# Antibody replacements against an IPT/TIG domain protein

The target was an IPT/TIG domain-containing protein from Pseudomonadota, possibly represented here by just one domain.

Target sequence: MALSLIMLLGLVSPASAQSEIAAPVVNSVTPTSGPTAGGALVYISGSGFSHAQPTGAVKIGATNATYTIRSDTQITATAPANAAGTYDITVTTPGGTSVTSAADQYTYVAPPMVSSFSPSAGPTTAGRR

Starting antibody Fv: VH: EVQLVESGGGLIQPGGSLRLSCAASGLTLSSNRMSWVRQAPGKGLEWVSVIMKYGNTSYADSVKGRFTISRDNSKNTLYLQMNSLRAEDTAVYYCARLKDGLDSWGQGTLVTVSS VL: DIQMTQSPSSLSASVGDRVTITCQASQDIFFFLNWYQQKPGKAPKLLIYDANKLHTGVPSRFSGSGSGTDFTFTISSLQPEDIATYYCQQDVIDPLTFGQGTRLEIK

In silico complex, binder last:
């Protein structure tokens, strides 16, 4: 048994496989805002999405989204319900979790208040105007 | 050139089982999203199921729990296992690649579920 | 689930006419809307993907437009071989859904 053959196999096996998976990148999200109730679709553009886990790979803040991986560069997620505020959308693969940036932010806004009669001095709105 | 050839259709009684096959050439199934789409006679198109590159699957509610999409990468063949068949499953079943839309379709195979 | 509503359900037109078919999604699907042609006894055929992109080999008289929830498919000058049923379809998120179809006939 030749020592050179064993050395070749040992060199190729462990390090080469792991170094080939880059962490995913989120380049943009569209739209950048939606209702606190969730349910709106969010289109996520980036790279490195193909190896994402079947579930749990896409989060908005700490909350899991449901999603469809359309390609290595495209994910469509359904925004979960969340409190008002601005959160990072992250994607996780075996290559790691996407580094947060301004490009991945999604803002939850309270739905507009609808008054069917008037903005008269009800308890909520009179003092603010 | 992409070619998709469905087979395994036929006449089956309600409650029966049937497995459809889709032999692919000109594409590698493990590199593509693959879908089943059906059309009842005289009716519109209805999406049935998809299998993703890495094996994730999704189903229409009308078939969930009864149908199973799978593939054999060594044979480059897509399958649809259909159990507990009902009269409303009567349709032509197409396999198709989902890339930029459903851009490659087979010719379809007819499944008739009737007493 | 995203419902796709096509209009009209059928129409007749003369050769050379401009034909327009509409498709409405129950929620914003961005531009992820496809159009298919199905001739009797044949498999469907992709014409347009991503709302307005012509699939390879499709004649230029076919076009699509729109984004969000409202989409339009147009045949600029109807030909005899365009007799078919036309379907819109969203592929933005599972389950994928089709419109009910528009049957097009020549007068």
């Amino acid at each position: 048994m030749a020592l050179s053959l064993i050395m070749l196999l040992g060199l190729v096996s462990p390090a080469s496989a792991q170094s080939e998976i880059a962490a995913p990148v989120v380049n943009s999200v569209t739209p950048t805002s939606g209702p606190t109730a969730g349910g709106a679709l969010v289109y996520i553009s980036g790279s490195g999405f193909s190896h994402a886990q079947p579930t749990g790979a896409v989060k908005i803040g700490a909350t899991n989204a449901t999603y469809t991986i359309r390609s290595d560069t495209q994910i469509t997620a359904t925004a979960p319900a969340n409190a008002a505020g601005t959160y990072d959308i992250t994607v996780t693969t075996p290559g790691g979790t996407s580094v947060t940036s301004a490009a991945d932010q999604y803002t939850y806004v309270a739905p507009p208040m609808v008054s069917s009669f008037s903005p008269s001095a009800g308890p909520t709105t009179a003092g603010r105007r | 050139e992409v070619q998709l050839v469905e087979s395994g259709g036929g006449l089956i009684q309600p409650g029966g089982s049937l497995r459809l096959s889709c032999a692919a050439s000109g594409l590698t199934l493990s590199s593509n999203r693959m879908s089943w789409v059906r059309q009842a006679p005289g009716k519109g198109l209805e999406w049935v199921s998809v299998i993703m590159k890495y094996g994730n699957t999704s189903y229409a509610d009308s078939v969930k729990g009864r149908f199973t999409i799978s593939r054999d990468n060594s044979k480059n063949t897509l399958y649809l296992q259909m159990n507990s068949l009902r009269a409303e499953d009567t349709a032509v079943y197409y396999c198709a690649r989902l890339k930029d839309g459903l851009d490659s379709w087979g010719q379809g195979t007819l499944v008739t579920v009737s007493s | 689930d995203i419902q796709m509503t096509q209009s009209p359900s059928s129409l007749s037109a003369s050769v050379g006419d401009r034909v327009t078919i509409t498709c409405q999604a129950s929620q914003d699907i961005f531009f992820f809307l496809n159009w298919y042609q199905q001739k009797p006894g044949k498999a469907p055929k992709l014409l347009i993907y991503d709302a307005n992109k012509l699939h390879t080999g499709v004649p230029s008289r076919f076009s699509g437009s729109g984004s969000g929830t409202d989409f339009t498919f147009t045949i600029s000058s109807l030909q005899p071989e365009d007799i078919a049923t036309y379907y819109c379809q969203q592929d933005v998120i599972d389950p994928l859904t089709f419109g009910q179809g528009t049957r097009l006939e020549i007068k």

The site spanned target strand residues including L41, Y43, Y67 to S71 and T76, along with loop residues such as P31, S50 and H51. Numbering is sequential along each chain, not an antibody scheme. Antibody residues are marked heavy or light, and all others are the target's. Every structure and outcome here was predicted by a model, and none was checked by experiment.

Each candidate was built on and compared with the current lead, initially the starting antibody.

## 1. Heavy 54 and light 28

The replacements were Y to H at heavy position 54, which packed on S50 and H51, and D to A at light position 28, which grazed L41.

The candidate came out behind in the prediction. Both new residues kept the old contacts. Histidine's smaller ring may have covered the loop less well, but the two effects could not be separated.

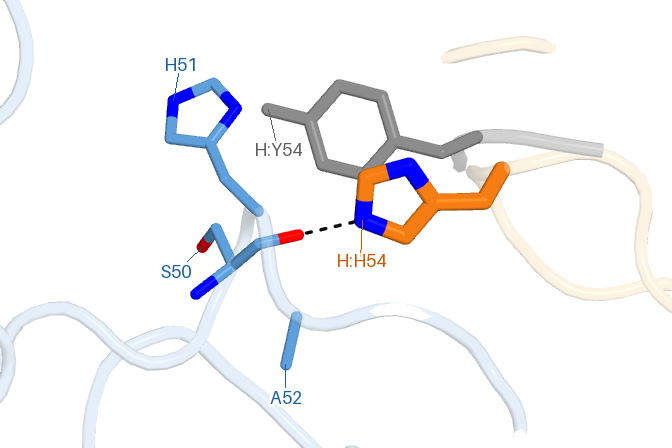
Y to H at heavy position 54 beside target S50, H51 and A52, with the old side chain gray, the new one orange and target residues blue. The close-ups each come from a single predicted structure, whose polar contacts are dashed; the text counts only contacts that most of the models share.

## 2. Light 92

The replacement was V to W at light position 92, in CDR-L3. The valine packed on L41 and T76 and made a backbone hydrogen bond to T76.

Predicted binding was greatly reduced, and the model could not place the antibody reliably. Tryptophan was probably too bulky for a spot where the loop lay against the target strands.

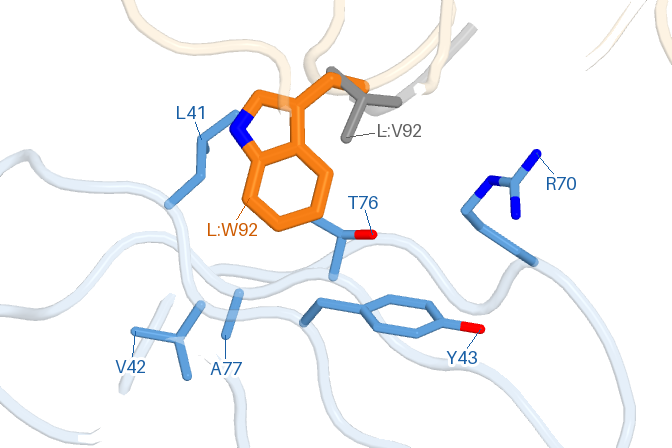
V to W at light position 92, overlaid on the earlier design's pose near target L41, Y43, R70 and T76.

## 3. Heavy 56, light 27 and light 32

This candidate combined N to I at heavy position 56, Q to S at light position 27 and F to W at light position 32. The asparagine rested on target P54, the glutamine brushed G39 and L41, and the phenylalanine packed on Y43 and R70.

It came out far behind in the prediction. With no dependable pose, the loss could not be traced to one replacement.

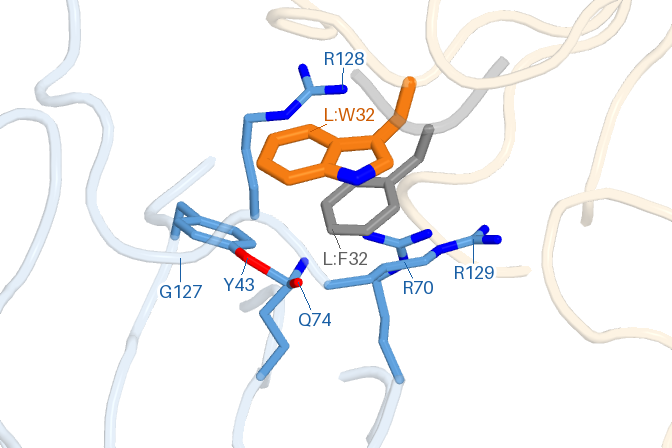
F to W at light position 32, near target Y43, R70 and Q74.

## 4. Heavy 54

The ring lying on S50 and H51 was exchanged through Y to E at heavy position 54.

Predicted binding was reduced. Glutamate lost S50 and only skimmed H51, although light F32 picked up T76. This loop seemed to favor a broad aromatic face over a flexible acid.

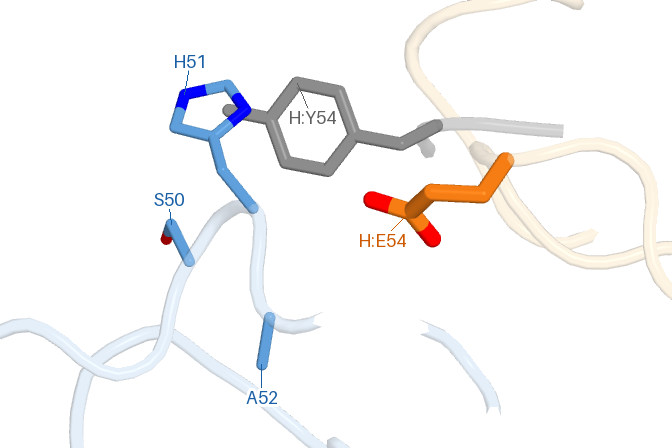
Y to E at heavy position 54, beside target S50, H51 and A52.

## 5. Heavy 56

The replacement was N to R at heavy position 56, the CDR-H2 residue against target P54.

The prediction put this candidate behind. Arginine kept that contact and hydrogen-bonded to the Y67 backbone, while light F32 gained T76. These additions did not explain the loss, though immobilizing and partly burying a long charged side chain may have cost more than they returned.

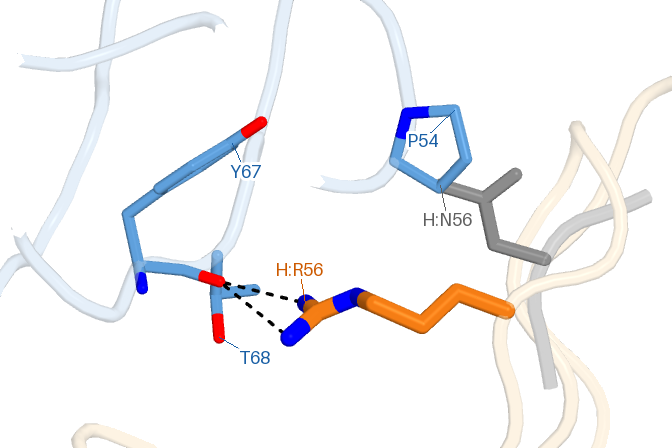
N to R at heavy position 56, near target P54, Y67 and T68.

## 6. Heavy 54, light 93 and light 94

The replacements were Y to W at heavy position 54, I to M at light position 93 and D to N at light position 94. The tyrosine covered S50 and H51, the isoleucine packed on L41, and the aspartate scarcely reached T68.

Predicted binding was improved, and this became the current lead. Tryptophan kept its loop contacts and added I69. Methionine extended from L41 to Y67 and T76, and asparagine packed on T68 with a backbone hydrogen bond. Broader packing plausibly helped, but no single replacement could be credited.

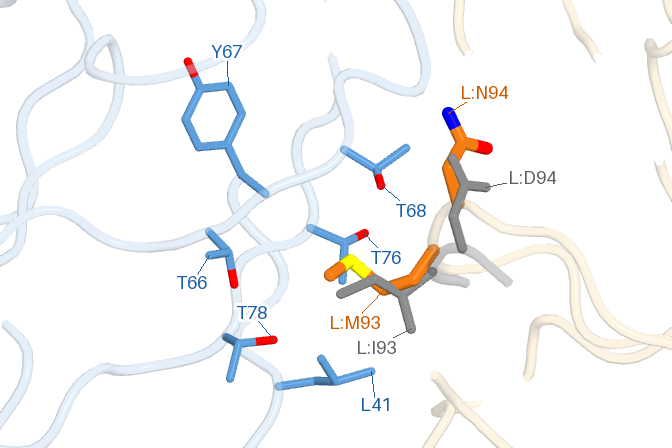
I to M at light position 93 and D to N at light position 94, near target L41, Y67, T68 and T76.

## 7. Heavy 53

Next came K to T at heavy position 53, a CDR-H2 residue with no consistent target contact.

The candidate came out ahead in the prediction and took over as the current lead. Threonine made no lasting contact either, so any benefit was presumably indirect, perhaps through the shape of the loop carrying heavy W54.

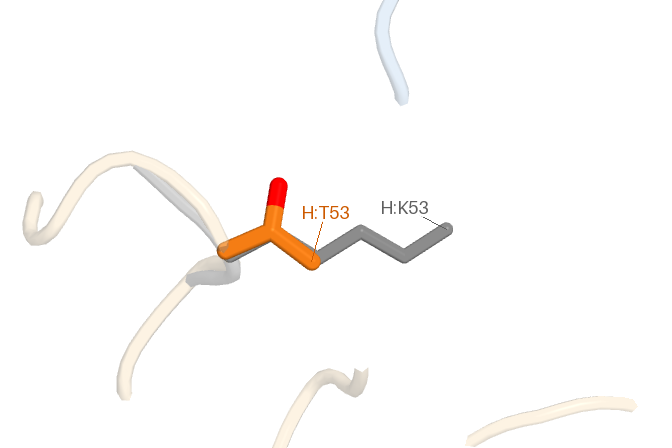
K to T at heavy position 53, with no target residue close enough to draw.

## 8. Light 30

The replacement was F to Y at light position 30, whose CDR-L1 ring lay across P31, L41, V42 and Y43.

Predicted binding was reduced. Tyrosine packed on T30 and hydrogen-bonded to its backbone, keeping P31 and Y43 but leaving L41 and V42. Satisfying the hydroxyl may have drawn the ring off that hydrophobic patch.

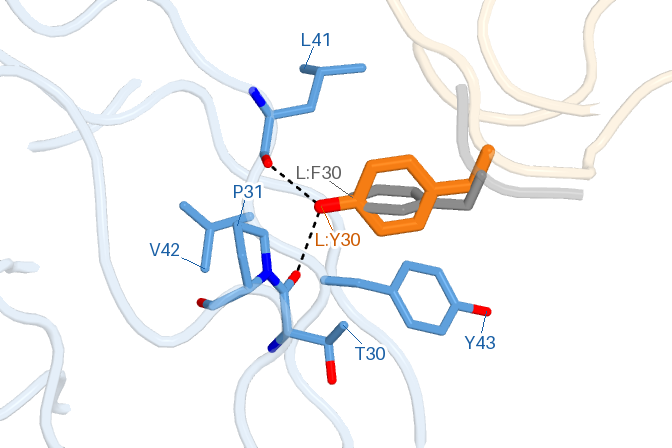
F to Y at light position 30, among target T30, P31, L41, V42 and Y43.

## 9. Light 30

The same ring, spanning P31 and L41 to Y43, underwent F to P at light position 30.

This candidate fell behind in the prediction. Proline touched only Y43. Light D28 gained a backbone hydrogen bond to Y43, and light V92 shifted its packing from L41 and T76 to Y43. As with tyrosine, uncovering the hydrophobic patch was a likely cost.

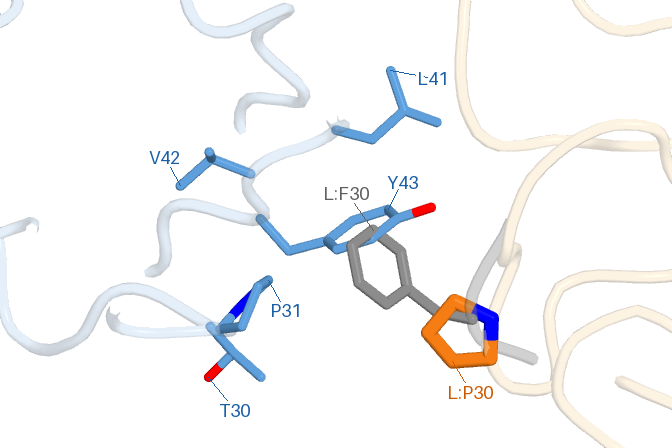
F to P at light position 30, among target T30, P31, L41, V42 and Y43.

## 10. Light 91, 93 and 94

The light chain received D to N at position 91, M to S at position 93 and N to D at position 94. The aspartate formed a salt bridge and backbone hydrogen bond with R70, the methionine packed on L41, Y67 and T76, and the asparagine held T68.

Predicted binding was sharply reduced, leaving no trustworthy pose. Removing R70's charge partner and shortening a hydrophobic side chain could both have contributed.

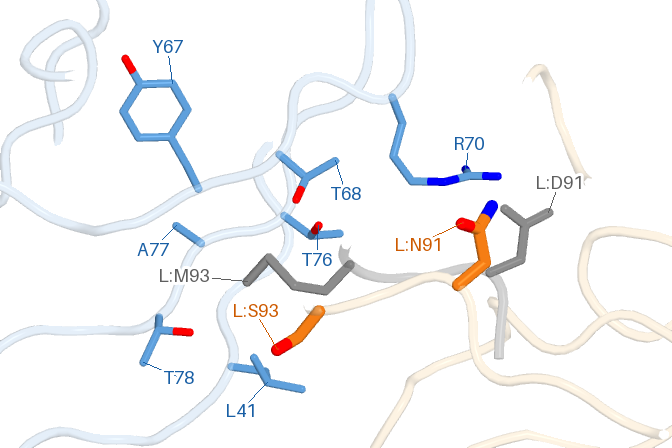
M to S at light position 93 and D to N at light position 91, near target L41, Y67, R70 and T76.

## 11. Light 92 and 93

This candidate paired V to D at light position 92 with M to I at light position 93. Both old residues packed on L41 and T76, and the methionine also met Y67.

It came out far behind in the prediction, with its placement uncertain. The starting antibody had accommodated isoleucine, so suspicion fell mainly on putting a charge against hydrophobic L41.

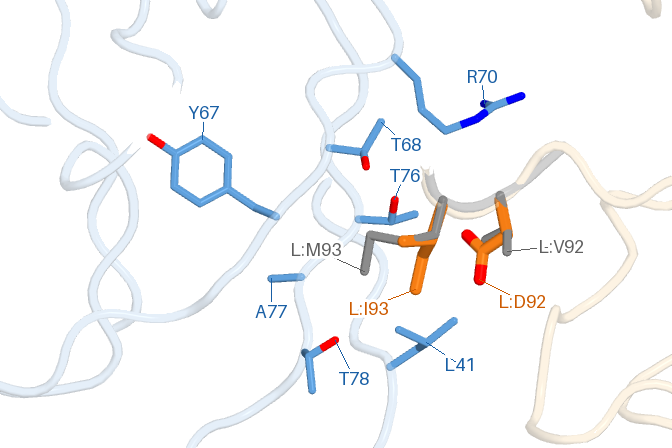
V to D at light position 92 and M to I at light position 93, overlaid on the earlier design's pose near target L41, Y67 and T76.

## 12. Heavy 33, light 92 and light 93

The replacements were R to V at heavy position 33, V to T at light position 92 and M to Y at light position 93. The arginine hydrogen-bonded to the R70 backbone, while the light pair covered L41, Y67 and T76.

Predicted binding was greatly reduced, and no convincing pose emerged. Valine's side chain could not donate that hydrogen bond, threonine added polarity and tyrosine added bulk. Any of these could have mattered.

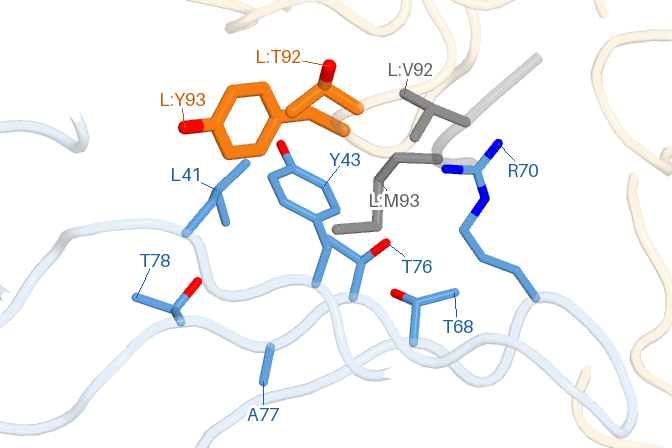
M to Y at light position 93 and V to T at light position 92, near target L41, T68, R70 and T76.

## 13. Heavy 33 and light 27

R to K at heavy position 33 accompanied Q to L at light position 27. The arginine bonded to the R70 backbone, and the glutamine by now packed on L41.

The candidate came out ahead in the prediction and became the current lead. Both contacts persisted. Leucine plausibly suited L41 better, and lysine kept the hydrogen bond with a smaller charged group, but neither was tested alone.

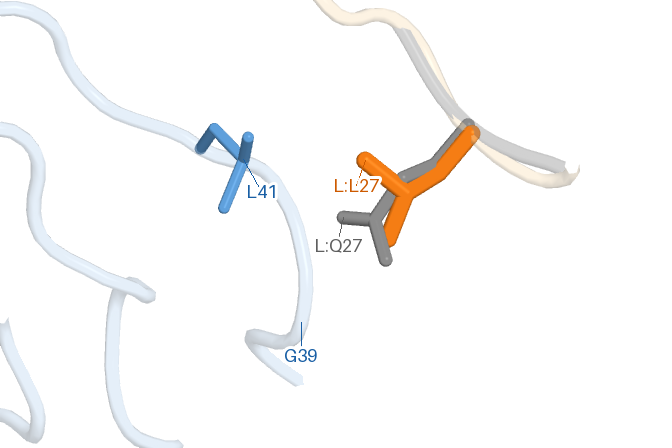
Q to L at light position 27, beside target G39 and L41.

## 14. Light 32

F to W at light position 32 was made on its own, where the ring packed on Y43 and R70.

Predicted binding was reduced. Tryptophan kept both contacts, but light F30 lost L41 and V42, and light V92 traded L41 for Y43. Light D28 gained a backbone hydrogen bond to Y43. The larger ring apparently nudged its neighbors off the hydrophobic patch.

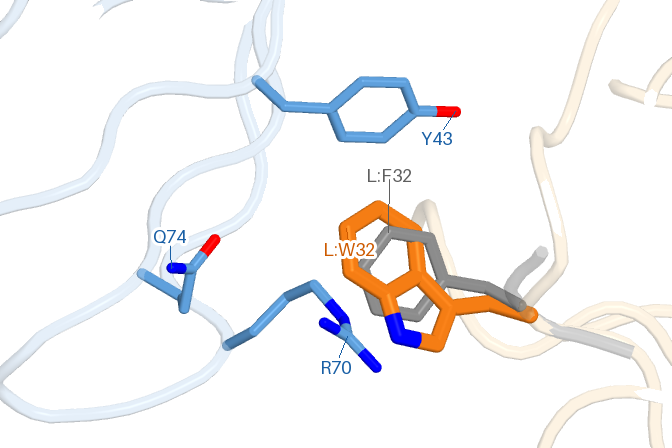
F to W at light position 32, near target Y43, R70 and Q74.

## The resulting design

Candidate 13 was the best overall, far ahead of the starting antibody in the prediction and with a confidently modelled interface. It carried heavy K33, T53 and W54, and light L27, M93 and N94.

Final sequence: VH: EVQLVESGGGLIQPGGSLRLSCAASGLTLSSNKMSWVRQAPGKGLEWVSVIMTWGNTSYADSVKGRFTISRDNSKNTLYLQMNSLRAEDTAVYYCARLKDGLDSWGQGTLVTVSS VL: DIQMTQSPSSLSASVGDRVTITCQASLDIFFFLNWYQQKPGKAPKLLIYDANKLHTGVPSRFSGSGSGTDFTFTISSLQPEDIATYYCQQDVMNPLTFGQGTRLEIK

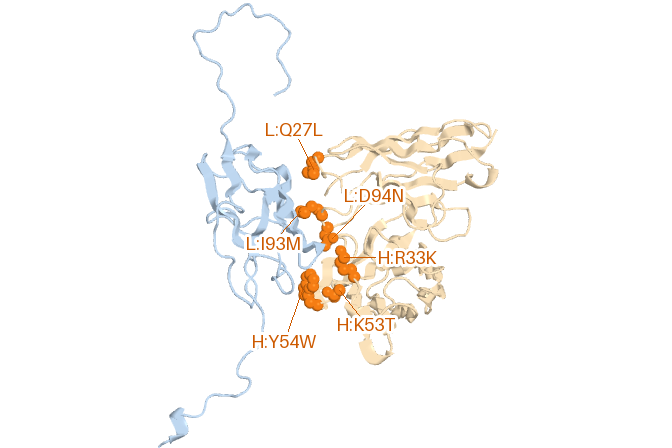
The whole final complex, with the target pale blue, the antibody pale orange and side chains that differ from the start as orange spheres.

## What this target favors

The predictions favored nonpolar coverage of target L41 and its neighbors by light L27, F30, V92 and M93, with a compact valine at 92 and phenylalanine at 30 and 32. R70 was held by acidic light D91, the light F32 ring and a hydrogen bond from heavy K33 to its backbone. Light N94 met T68, heavy N56 bonded to the A52 backbone, and the large ring of heavy W54 covered S50, H51, I69 and S71. Several of these residues were only varied in combination, so their individual value remained uncertain.

The predictions argued against bulk, and probably polarity, at light 92, a larger ring at light 32, tyrosine or proline at light 30, an acid at heavy 54 and arginine at heavy 56. An extra hydrogen bond did not compensate when packing on L41 and V42 was lost.